# Reshaping a nanobody against a molybdopterin synthase subunit

The target is the sulfur carrier subunit of molybdopterin synthase from a Cloacimonadota bacterium, or possibly one domain of it. Its site spans strands and loops, where hydrophobic side chains lie among charged ones.

Target sequence: MQIRVIYFAVYAELLGKRQEAVTLEKETSVSDLFQRLTQGIQNQDSLFLHTVFAVNEDYVEPSHILQEGDEVVFIPPVSGG

Starting nanobody: QVKLQESGGGLVQPGESLTLSCAVSVRDFRIYLMGWYRQAPGKQREMVASIFSSGSAYYLDSVKGRFTVSRDNTKNTVKLQMNSLKPEDTAIYYCNALIRTDDGLDQYWGQGTQVTVSS

Structure prediction before any mutation:
């Protein structure tokens, strides 16, 4: 299953990219995706707790199960303009 | 190009209501994720509410049930209805627009409108 992740603000800086294609197993949740992509980053738990998730222009809970071709955005709780 | 103008701020007492409005000067308003952020003195700017053109909305936990975001896609406006205001809501409130581009997201800000809730 292939999806696209779009990084915004602090996530673009932390991960050094603005977007990427990711190959996932079936039944992968948004929270599973977040943990995988931010593996090894300091303050991962704090970032997760405060991040807003959207899939295909709709806000979702972290438990949301991803589908083929989904477009996922990580929206941080604070924004530097 | 993209211009955002907030209005509706002011001084109110705890428990009162205000409605903020944002006029957005763009050709295709529907492609923007619209939102309200706030910044209190000495604090980081935080998302308060945001809304897709579909009407799908997000709210900061501390304002859920008190604040309502809405948008009028024919008038290119976004509104924030703020009820049961508390001193903690005192901040400059900013209108924000996000748009998907080929290589990520672009972001635009208004100049802000002051909301003061004094006891």
């Amino acid at each position: 299953m292939q999806i696209r992740v779009i990084y915004f603000a602090v996530y673009a800086e932390l991960l050094g990219k603005r977007q990427e294609a990711v190959t996932l197993e079936k039944e992968t949740s948004v929270s599973d995706l977040f943990q995988r992509l931010t593996q090894g980053i300091q303050n991962q738990d704090s970032l997760f707790l405060h991040t807003v998730f959207a899939v295909n222009e709709d806000y979702v809970e972290p438990s949301h199960i991803l589908q083929e071709g989904d477009e996922v955005v990580f929206i941080p709780p604070v924004s530097g303009g | 190009q993209v211009k955002l103008q907030e209005s509706g701020g002011g001084l109110v007492q705890p428990g009162e209501s205000l409605t903020l409005s944002c006029a957005v000067s763009v050709r295709d308003f529907r492609i923007y994720l619209m939102g309200w952020y706030r910044q209190a003195p000495g604090k980081q700017r935080e998302m308060v509410a945001s809304i897709f053109s579909s009407g799908s909305a997000y709210y900061l936990d501390s304002v859920k049930g008190r604040f309502t975001v809405s948008r009028d896609n024919t008038k290119n406006t976004v509104k924030l209805q703020m009820n049961s205001l508390k001193p903690e809501d005192t901040a400059i409130y900013y209108c924000n627009a996000l748009i998907r581009t080929d290589d990520g997201l672009d972001q635009y800000w208004g100049q802000g409108t002051q909301v003061t809730v004094s006891s």

Every structure and binding outcome here is computed, and none is measured. Numbering is sequential along each chain, not by an antibody scheme. Residues belong to the binder unless marked as the target's. Each mutant is made from and compared with the reference, the best design so far.

## Y58L + D103S

Tyr58 in CDR2 rests against target Val52 and Tyr59. Asp103 in CDR3 makes a salt bridge and a backbone hydrogen bond with target Arg18. Is predicted binding worse or better with these swaps?

Result: Far worse, so the reference stays. No reliable pose emerges, and neither swap can be singled out.

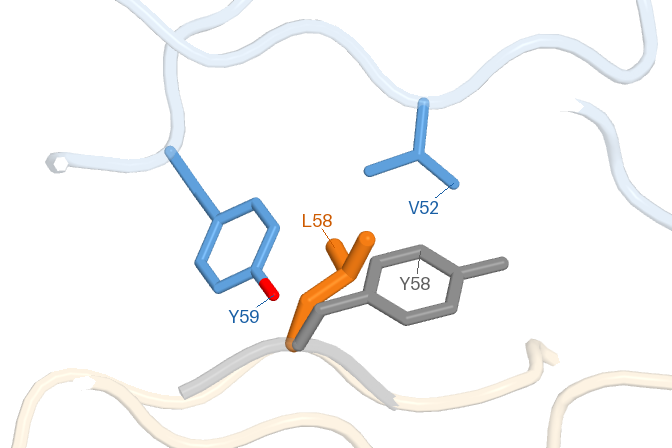
Y58L overlaid on the reference pose near target Val52 and Tyr59, with the old side chain gray, the new one orange and target residues blue. Dashes in these pictures mark polar contacts in a single prediction; the text counts only contacts that most of the models share.

## F52L + S56N + D103G

In CDR2, Phe52 lies against target Ala54, Glu57, Asp58 and Tyr59, while Ser56 hydrogen-bonds to the last two. Asp103 pairs with target Arg18. Would these swaps be worth keeping?

Result: No, predicted binding declines sharply, and the pose is uncertain. Leucine may cover less of the target than the phenyl ring does.

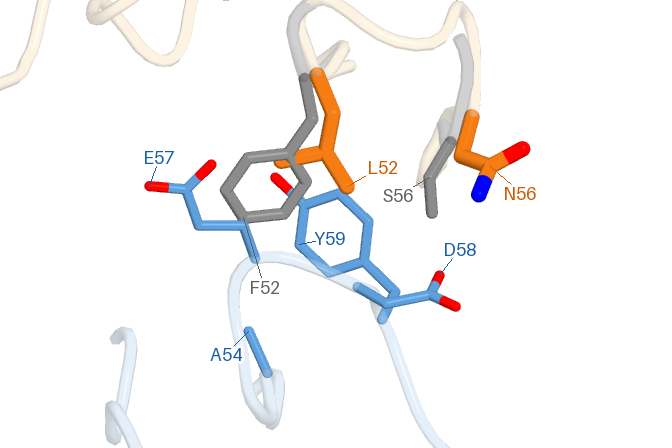
F52L + S56N overlaid on the reference pose, with target Ala54, Glu57, Asp58 and Tyr59.

## S50A + D103T + Q107S

Ser50 in CDR2 hydrogen-bonds to target Tyr59. In CDR3, Asp103 pairs with target Arg18, and Gln107 meets target Phe8 and Ser79. Does this mutant improve affinity?

Result: No, predicted affinity drops, and the reference stands. The shorter Ser107 might not reach target Phe8, but there is no dependable structure to check.

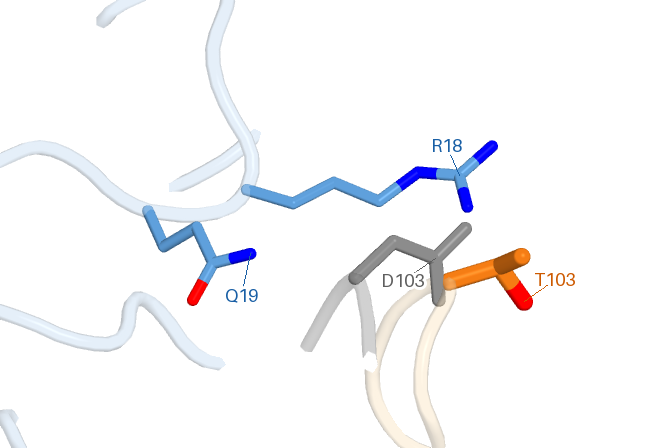
D103T beside target Arg18 and Gln19.

## L33I + F52K + Y58W

Leu33 in CDR1 grazes target Tyr59 and Ile75, while Phe52 and Tyr58 both lean on target Tyr59. Is predicted binding worse or better?

Result: Far worse, and the swaps are dropped. The binder cannot be placed reliably. Lysine could complement target Glu57 and Asp58, but charge may be a poor substitute for the ring's packing.

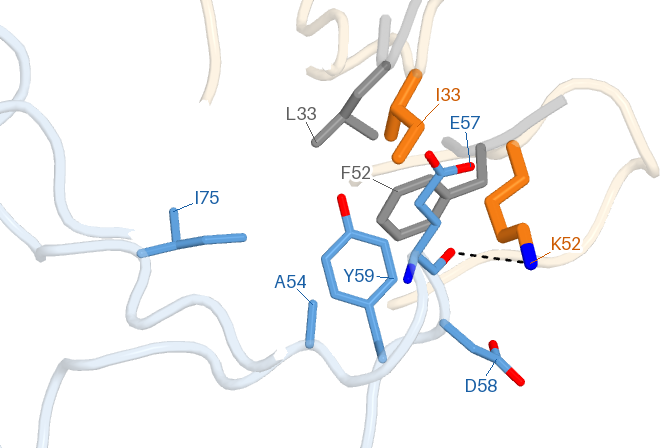
F52K + L33I with target Ala54, Glu57, Asp58, Tyr59 and Ile75.

## L33Y + F52K + R100K

Leu33 and Phe52 sit by target Tyr59. Arg100 in CDR3 touches target Ile6 and forms a salt bridge with target Glu71, close to the like charge of target Arg4. Is this set worth adopting?

Result: No, predicted binding declines. Lys100 keeps the charge but offers fewer hydrogen bonds than arginine. With the pose unresolved, its effect cannot be separated from the others.

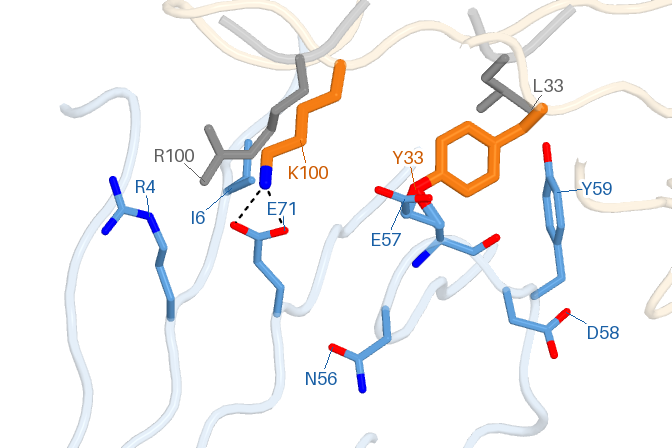
R100K + L33Y among target residues including Arg4, Ile6, Tyr59 and Glu71.

## F52I + Y58F + D103P

Phe52 and Tyr58 contact target Tyr59, and Asp103 bonds to target Arg18. Do these swaps improve affinity?

Result: No, expected affinity drops, leaving the reference in place. No clear pose forms. Isoleucine removes a flat ring and proline restricts the CDR3 backbone, and either could contribute.

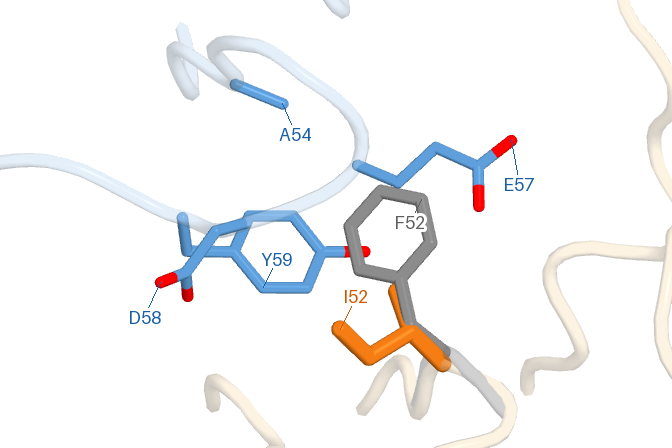
F52I overlaid on the reference pose, with target Ala54, Glu57, Asp58 and Tyr59.

## D103N + L105F

Asp103 pairs with target Arg18. Leu105, also in CDR3, nestles against target Ile6 and Phe8, and its backbone bonds to target Arg18. Is predicted binding worse or better?

Result: Neither; it is about unchanged, and the reference stays. Asn103 keeps its backbone bond, while Phe105 loses its own but also reaches target Tyr7 and Val73. The salt bridges from positions 103 and 106 to target Arg18 disappear, so wider packing may offset lost polar contacts.

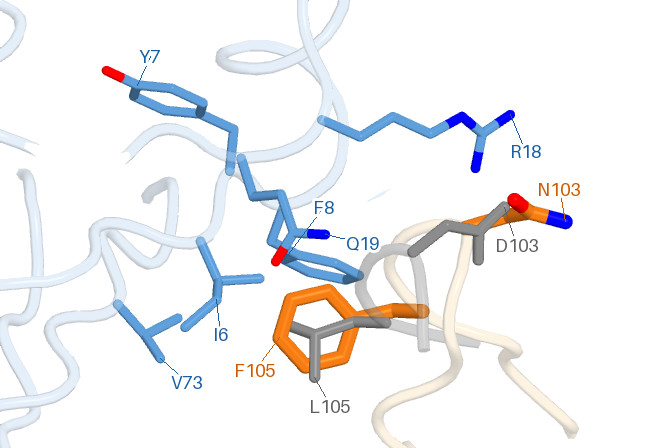
L105F + D103N with target Ile6, Tyr7, Phe8, Arg18, Gln19 and Val73.

## Y58I + R100L

Tyr58 touches target Val52 and Tyr59, and Arg100 meets target Ile6 and Glu71. Would two aliphatic replacements be worth keeping?

Result: No, predicted binding falls steeply, with no trustworthy pose. Leucine cannot form a salt bridge with target Glu71, which plausibly accounts for some of the loss.

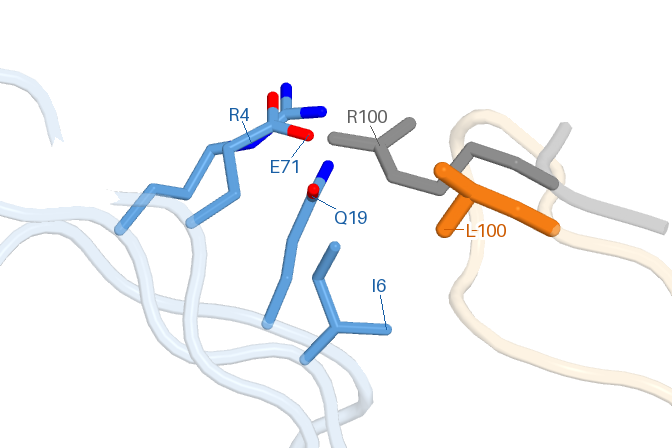
R100L with target Arg4, Ile6, Gln19 and Glu71.

## A57T + D103Y + D106L

Ala57 in CDR2 brushes target Tyr59. Asp103 and Asp106 in CDR3 both pair with target Arg18. Does affinity improve with these swaps?

Result: No, predicted affinity drops greatly, and the mutant is set aside. Its placement is uncertain, but replacing both acids with bulky neutral groups may leave target Arg18 without a suitable partner.

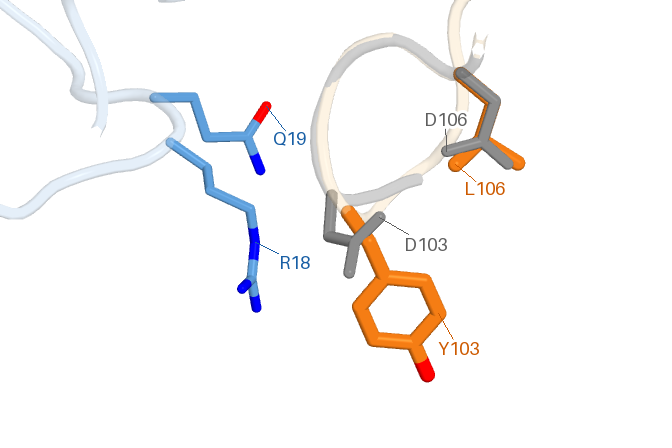
D103Y + D106L beside target Arg18 and Gln19.

## D102S + L105F

In CDR3, the backbone of Asp102 bonds to target Gln19, and Leu105 contacts target Ile6, Phe8 and Arg18. Is modelled binding worse or better?

Result: Neither; it is about the same, so the reference remains. Phe105 adds target Val73 but loses the bond to target Arg18, and Ser102 only skims target Gln19. The salt bridges to target Arg18 go, as does Gln44's contact with target Val78. Gains and losses again seem to cancel.

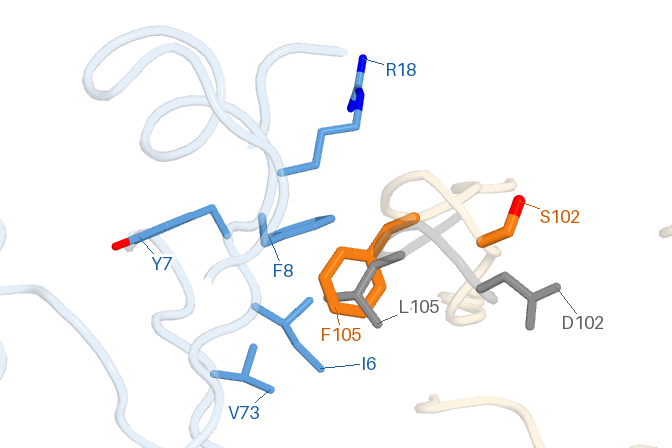
L105F + D102S with target Ile6, Tyr7, Phe8, Arg18 and Val73.

## S50G + Y58E + D103N

Ser50 hydrogen-bonds to target Tyr59, Tyr58 lies against target Val52 and Tyr59, and Asp103 pairs with target Arg18. Would this combination be worth keeping?

Result: Yes, predicted binding improves greatly, and this mutant becomes the reference. Gly50 scarcely meets target Tyr59, Glu58 keeps the tyrosine's partners, and Asn103 retains the backbone bond without the salt bridge. Tyr32 in CDR1 now reaches target Glu57 and Val73, and Leu105 also gains target Val73. Smaller CDR2 side chains may let the binder settle more closely, though no single swap can take the credit.

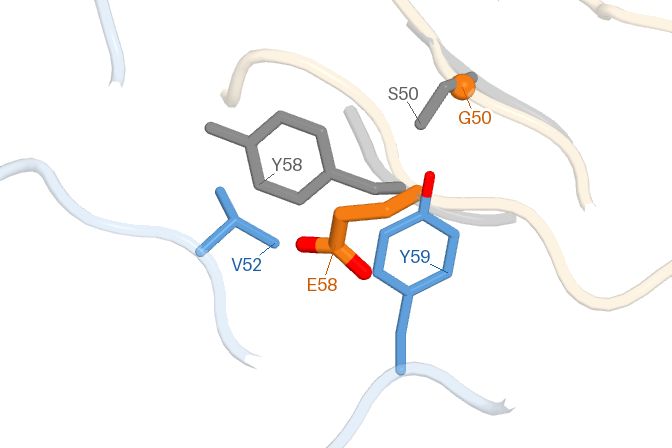
Y58E + S50G beside target Val52 and Tyr59.

## F52I + S56P + L98N

Phe52 and Ser56 engage the target loop carrying Asp58 and Tyr59. Leu98 in CDR3 presses on target Phe8. Do these swaps improve affinity?

Result: No, predicted affinity drops sharply, and the reference holds. The pose is unresolved, but each swap removes something plausibly useful: a ring, a hydrogen-bond donor or a hydrophobic partner for target Phe8.

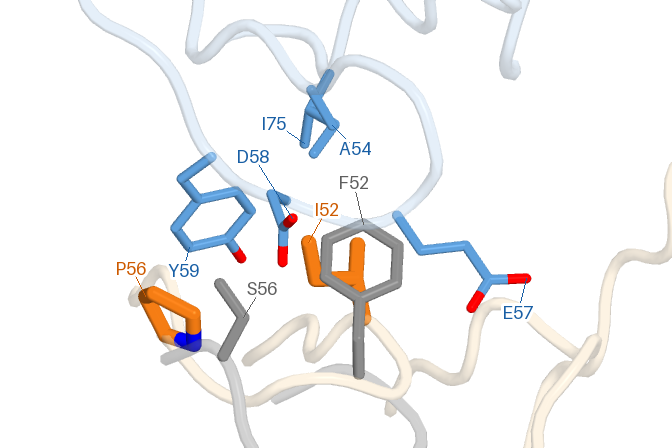
F52I + S56P with target Ala54, Glu57, Asp58, Tyr59 and Ile75.

## S53L + S54R + L105V

Ser53 and Ser54 in CDR2 lightly touch target Glu57. Leu105 covers target Ile6, Phe8 and Val73. Is predicted binding worse or better?

Result: Far worse, so nothing carries forward. Valine may be too short for the hydrophobic patch, or the larger CDR2 residues may crowd the interface. No reliable pose is available to decide.

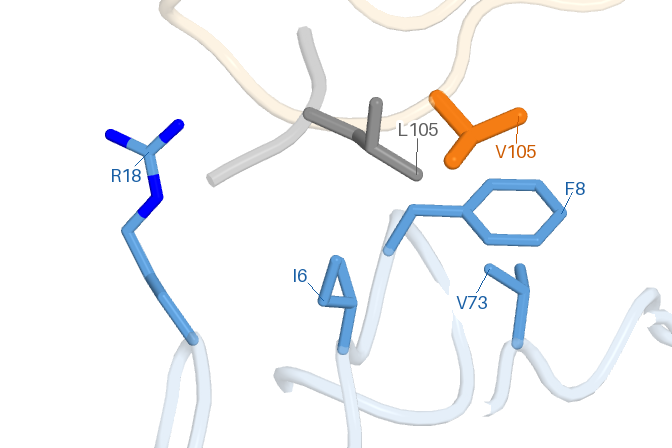
L105V with target Ile6, Phe8, Arg18 and Val73.

## M34L + S56N + L98I

Met34 in CDR1 has no lasting target contact. Ser56 hydrogen-bonds to target Asp58 and the backbone of target Tyr59, and Leu98 touches target Phe8. Are these swaps worth adopting?

Result: Yes, predicted binding improves, giving a new reference. Leu34 stays off the target, Asn56 holds target Asp58 but loses the backbone bond, and Ile98 still meets target Phe8.

Elsewhere, Leu33 settles on target Tyr59, and Arg100 gains a salt bridge with target Glu57. In the framework, Arg45 replaces Gln44 against target Val78, while backbone bonds to target Pro77 and Ser79 are lost. The benefit may come from this broader adjustment.

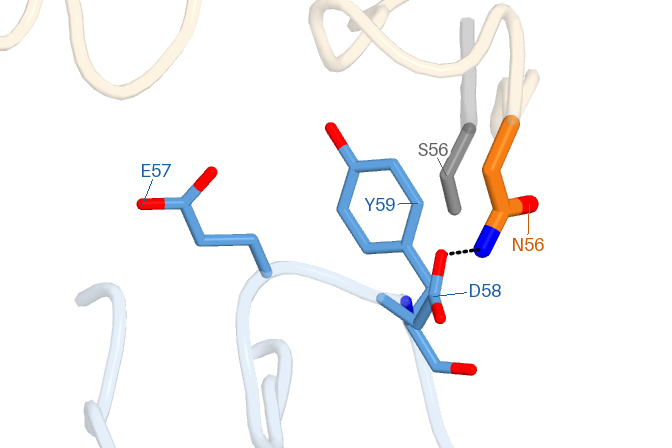
S56N beside target Glu57, Asp58 and Tyr59.

## G50N + L105D

Gly50 grazes target Tyr59. Leu105 covers target Ile6, Phe8 and Val73 and bonds through its backbone to target Arg18. Does this pair improve affinity?

Result: No, predicted affinity drops steeply, and the pair is discarded. Asn50 only brushes target Tyr59 and Ile75, and Asp105 makes no persistent contact. Among other shifts, Arg100 loses its bridge to target Glu57. A carboxylate facing a hydrophobic patch is a likely cause, though Asn50 may contribute.

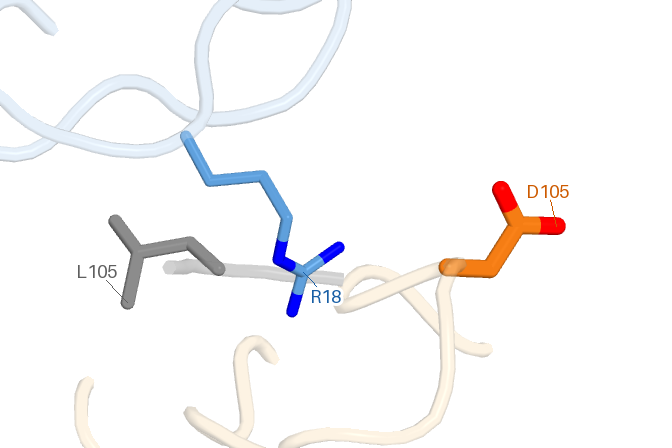
L105D near target Arg18, with the reference binder overlaid on the mutant's pose.

## F52M + S54N + D106Q

Phe52 spans target Ala54, Glu57, Asp58 and Tyr59, and Ser54 skims the two acids. Asp106 forms a salt bridge with target Arg18. Is computed binding worse or better?

Result: Far worse, and the reference stays. Met52 keeps only target Glu57 and Tyr59, Asn54 remains peripheral, and Gln106 hardly reaches target Arg18. Reduced packing and the lost salt bridge probably outweigh a new backbone bond from Gly50 to target Tyr59.

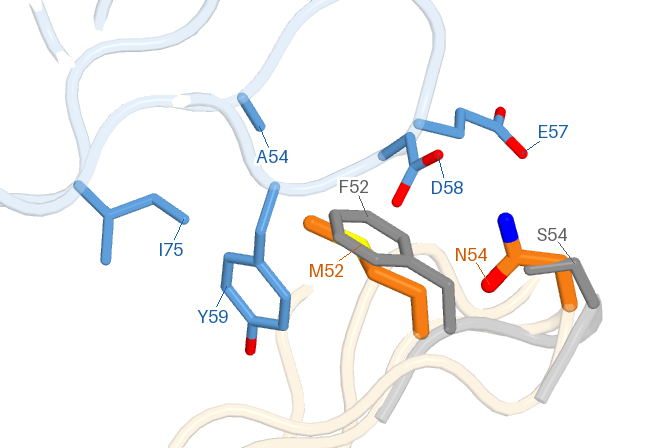
F52M + S54N with target Ala54, Glu57, Asp58, Tyr59 and Ile75.

## S54G + T101V

Ser54 lightly touches target Glu57 and Asp58, while Thr101 in CDR3 has no stable target contact. Would these swaps be worth keeping?

Result: Yes, predicted binding improves, and the mutant becomes the reference. Gly54 makes no lasting contact, and Val101 just reaches target Arg18. Asn103 now bonds to that arginine through its side chain instead of its backbone. These small changes do not clearly explain the gain.

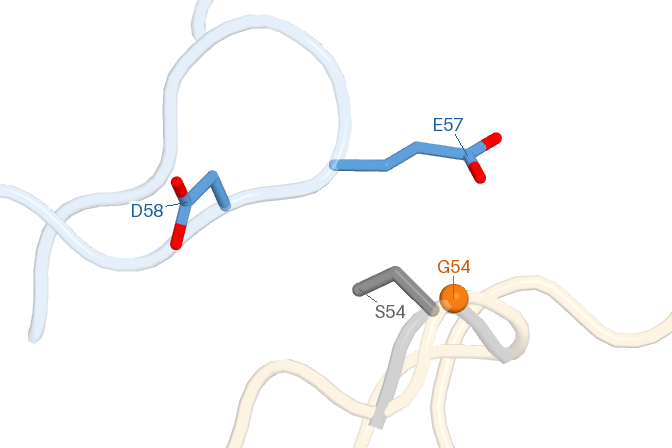
S54G beside target Glu57 and Asp58.

## S50G + Y58E + D103N + M34L + S56N + L98I + S54G + T101V

The best design overall carries these swaps. It is predicted to bind far better than the starting nanobody, and its interface is modelled with confidence.

Final sequence: QVKLQESGGGLVQPGESLTLSCAVSVRDFRIYLLGWYRQAPGKQREMVAGIFSGGNAEYLDSVKGRFTVSRDNTKNTVKLQMNSLKPEDTAIYYCNAIIRVDNGLDQYWGQGTQVTVSS

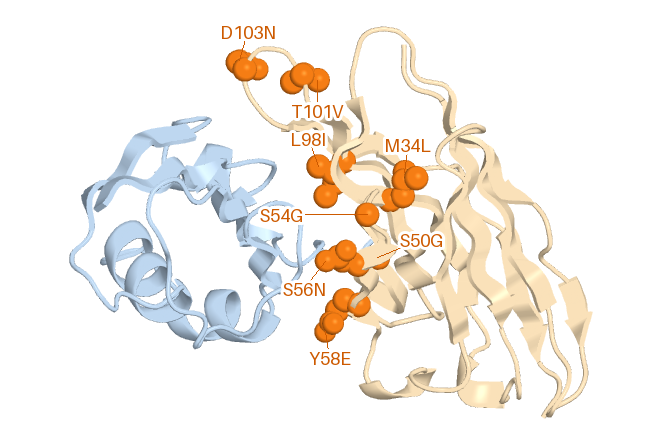
The whole final complex, with the target pale blue, the binder pale orange and side chains that differ from the start as orange spheres.

## What this target wants from a binder

The predictions favor hydrophobic cover for target Ile6, Phe8 and Val73. Leu105 supplies it, helped by Ile98, Tyr32 and Gln107. Phenylalanine appears tolerated at 105, whereas mutants with valine or aspartate there fare far worse.

At the target loop from Glu57 to Tyr59, they favor the aromatic Phe52 and a hydrogen-bonding side chain at 56, with Leu33 and Glu58 against target Tyr59. Glycine at 50 and 54 accompanies gains.

Around these patches, they favor complementary charges: Arg100 for target Glu57 and Glu71, and Asp106 for target Arg18. A neutral, polar asparagine suffices at 103.

The changes to avoid are replacing Phe52, removing the charge at 100 or 106, and putting polar groups at 98 or 105. Every mutant combines swaps, so each of these single-position preferences remains an inference.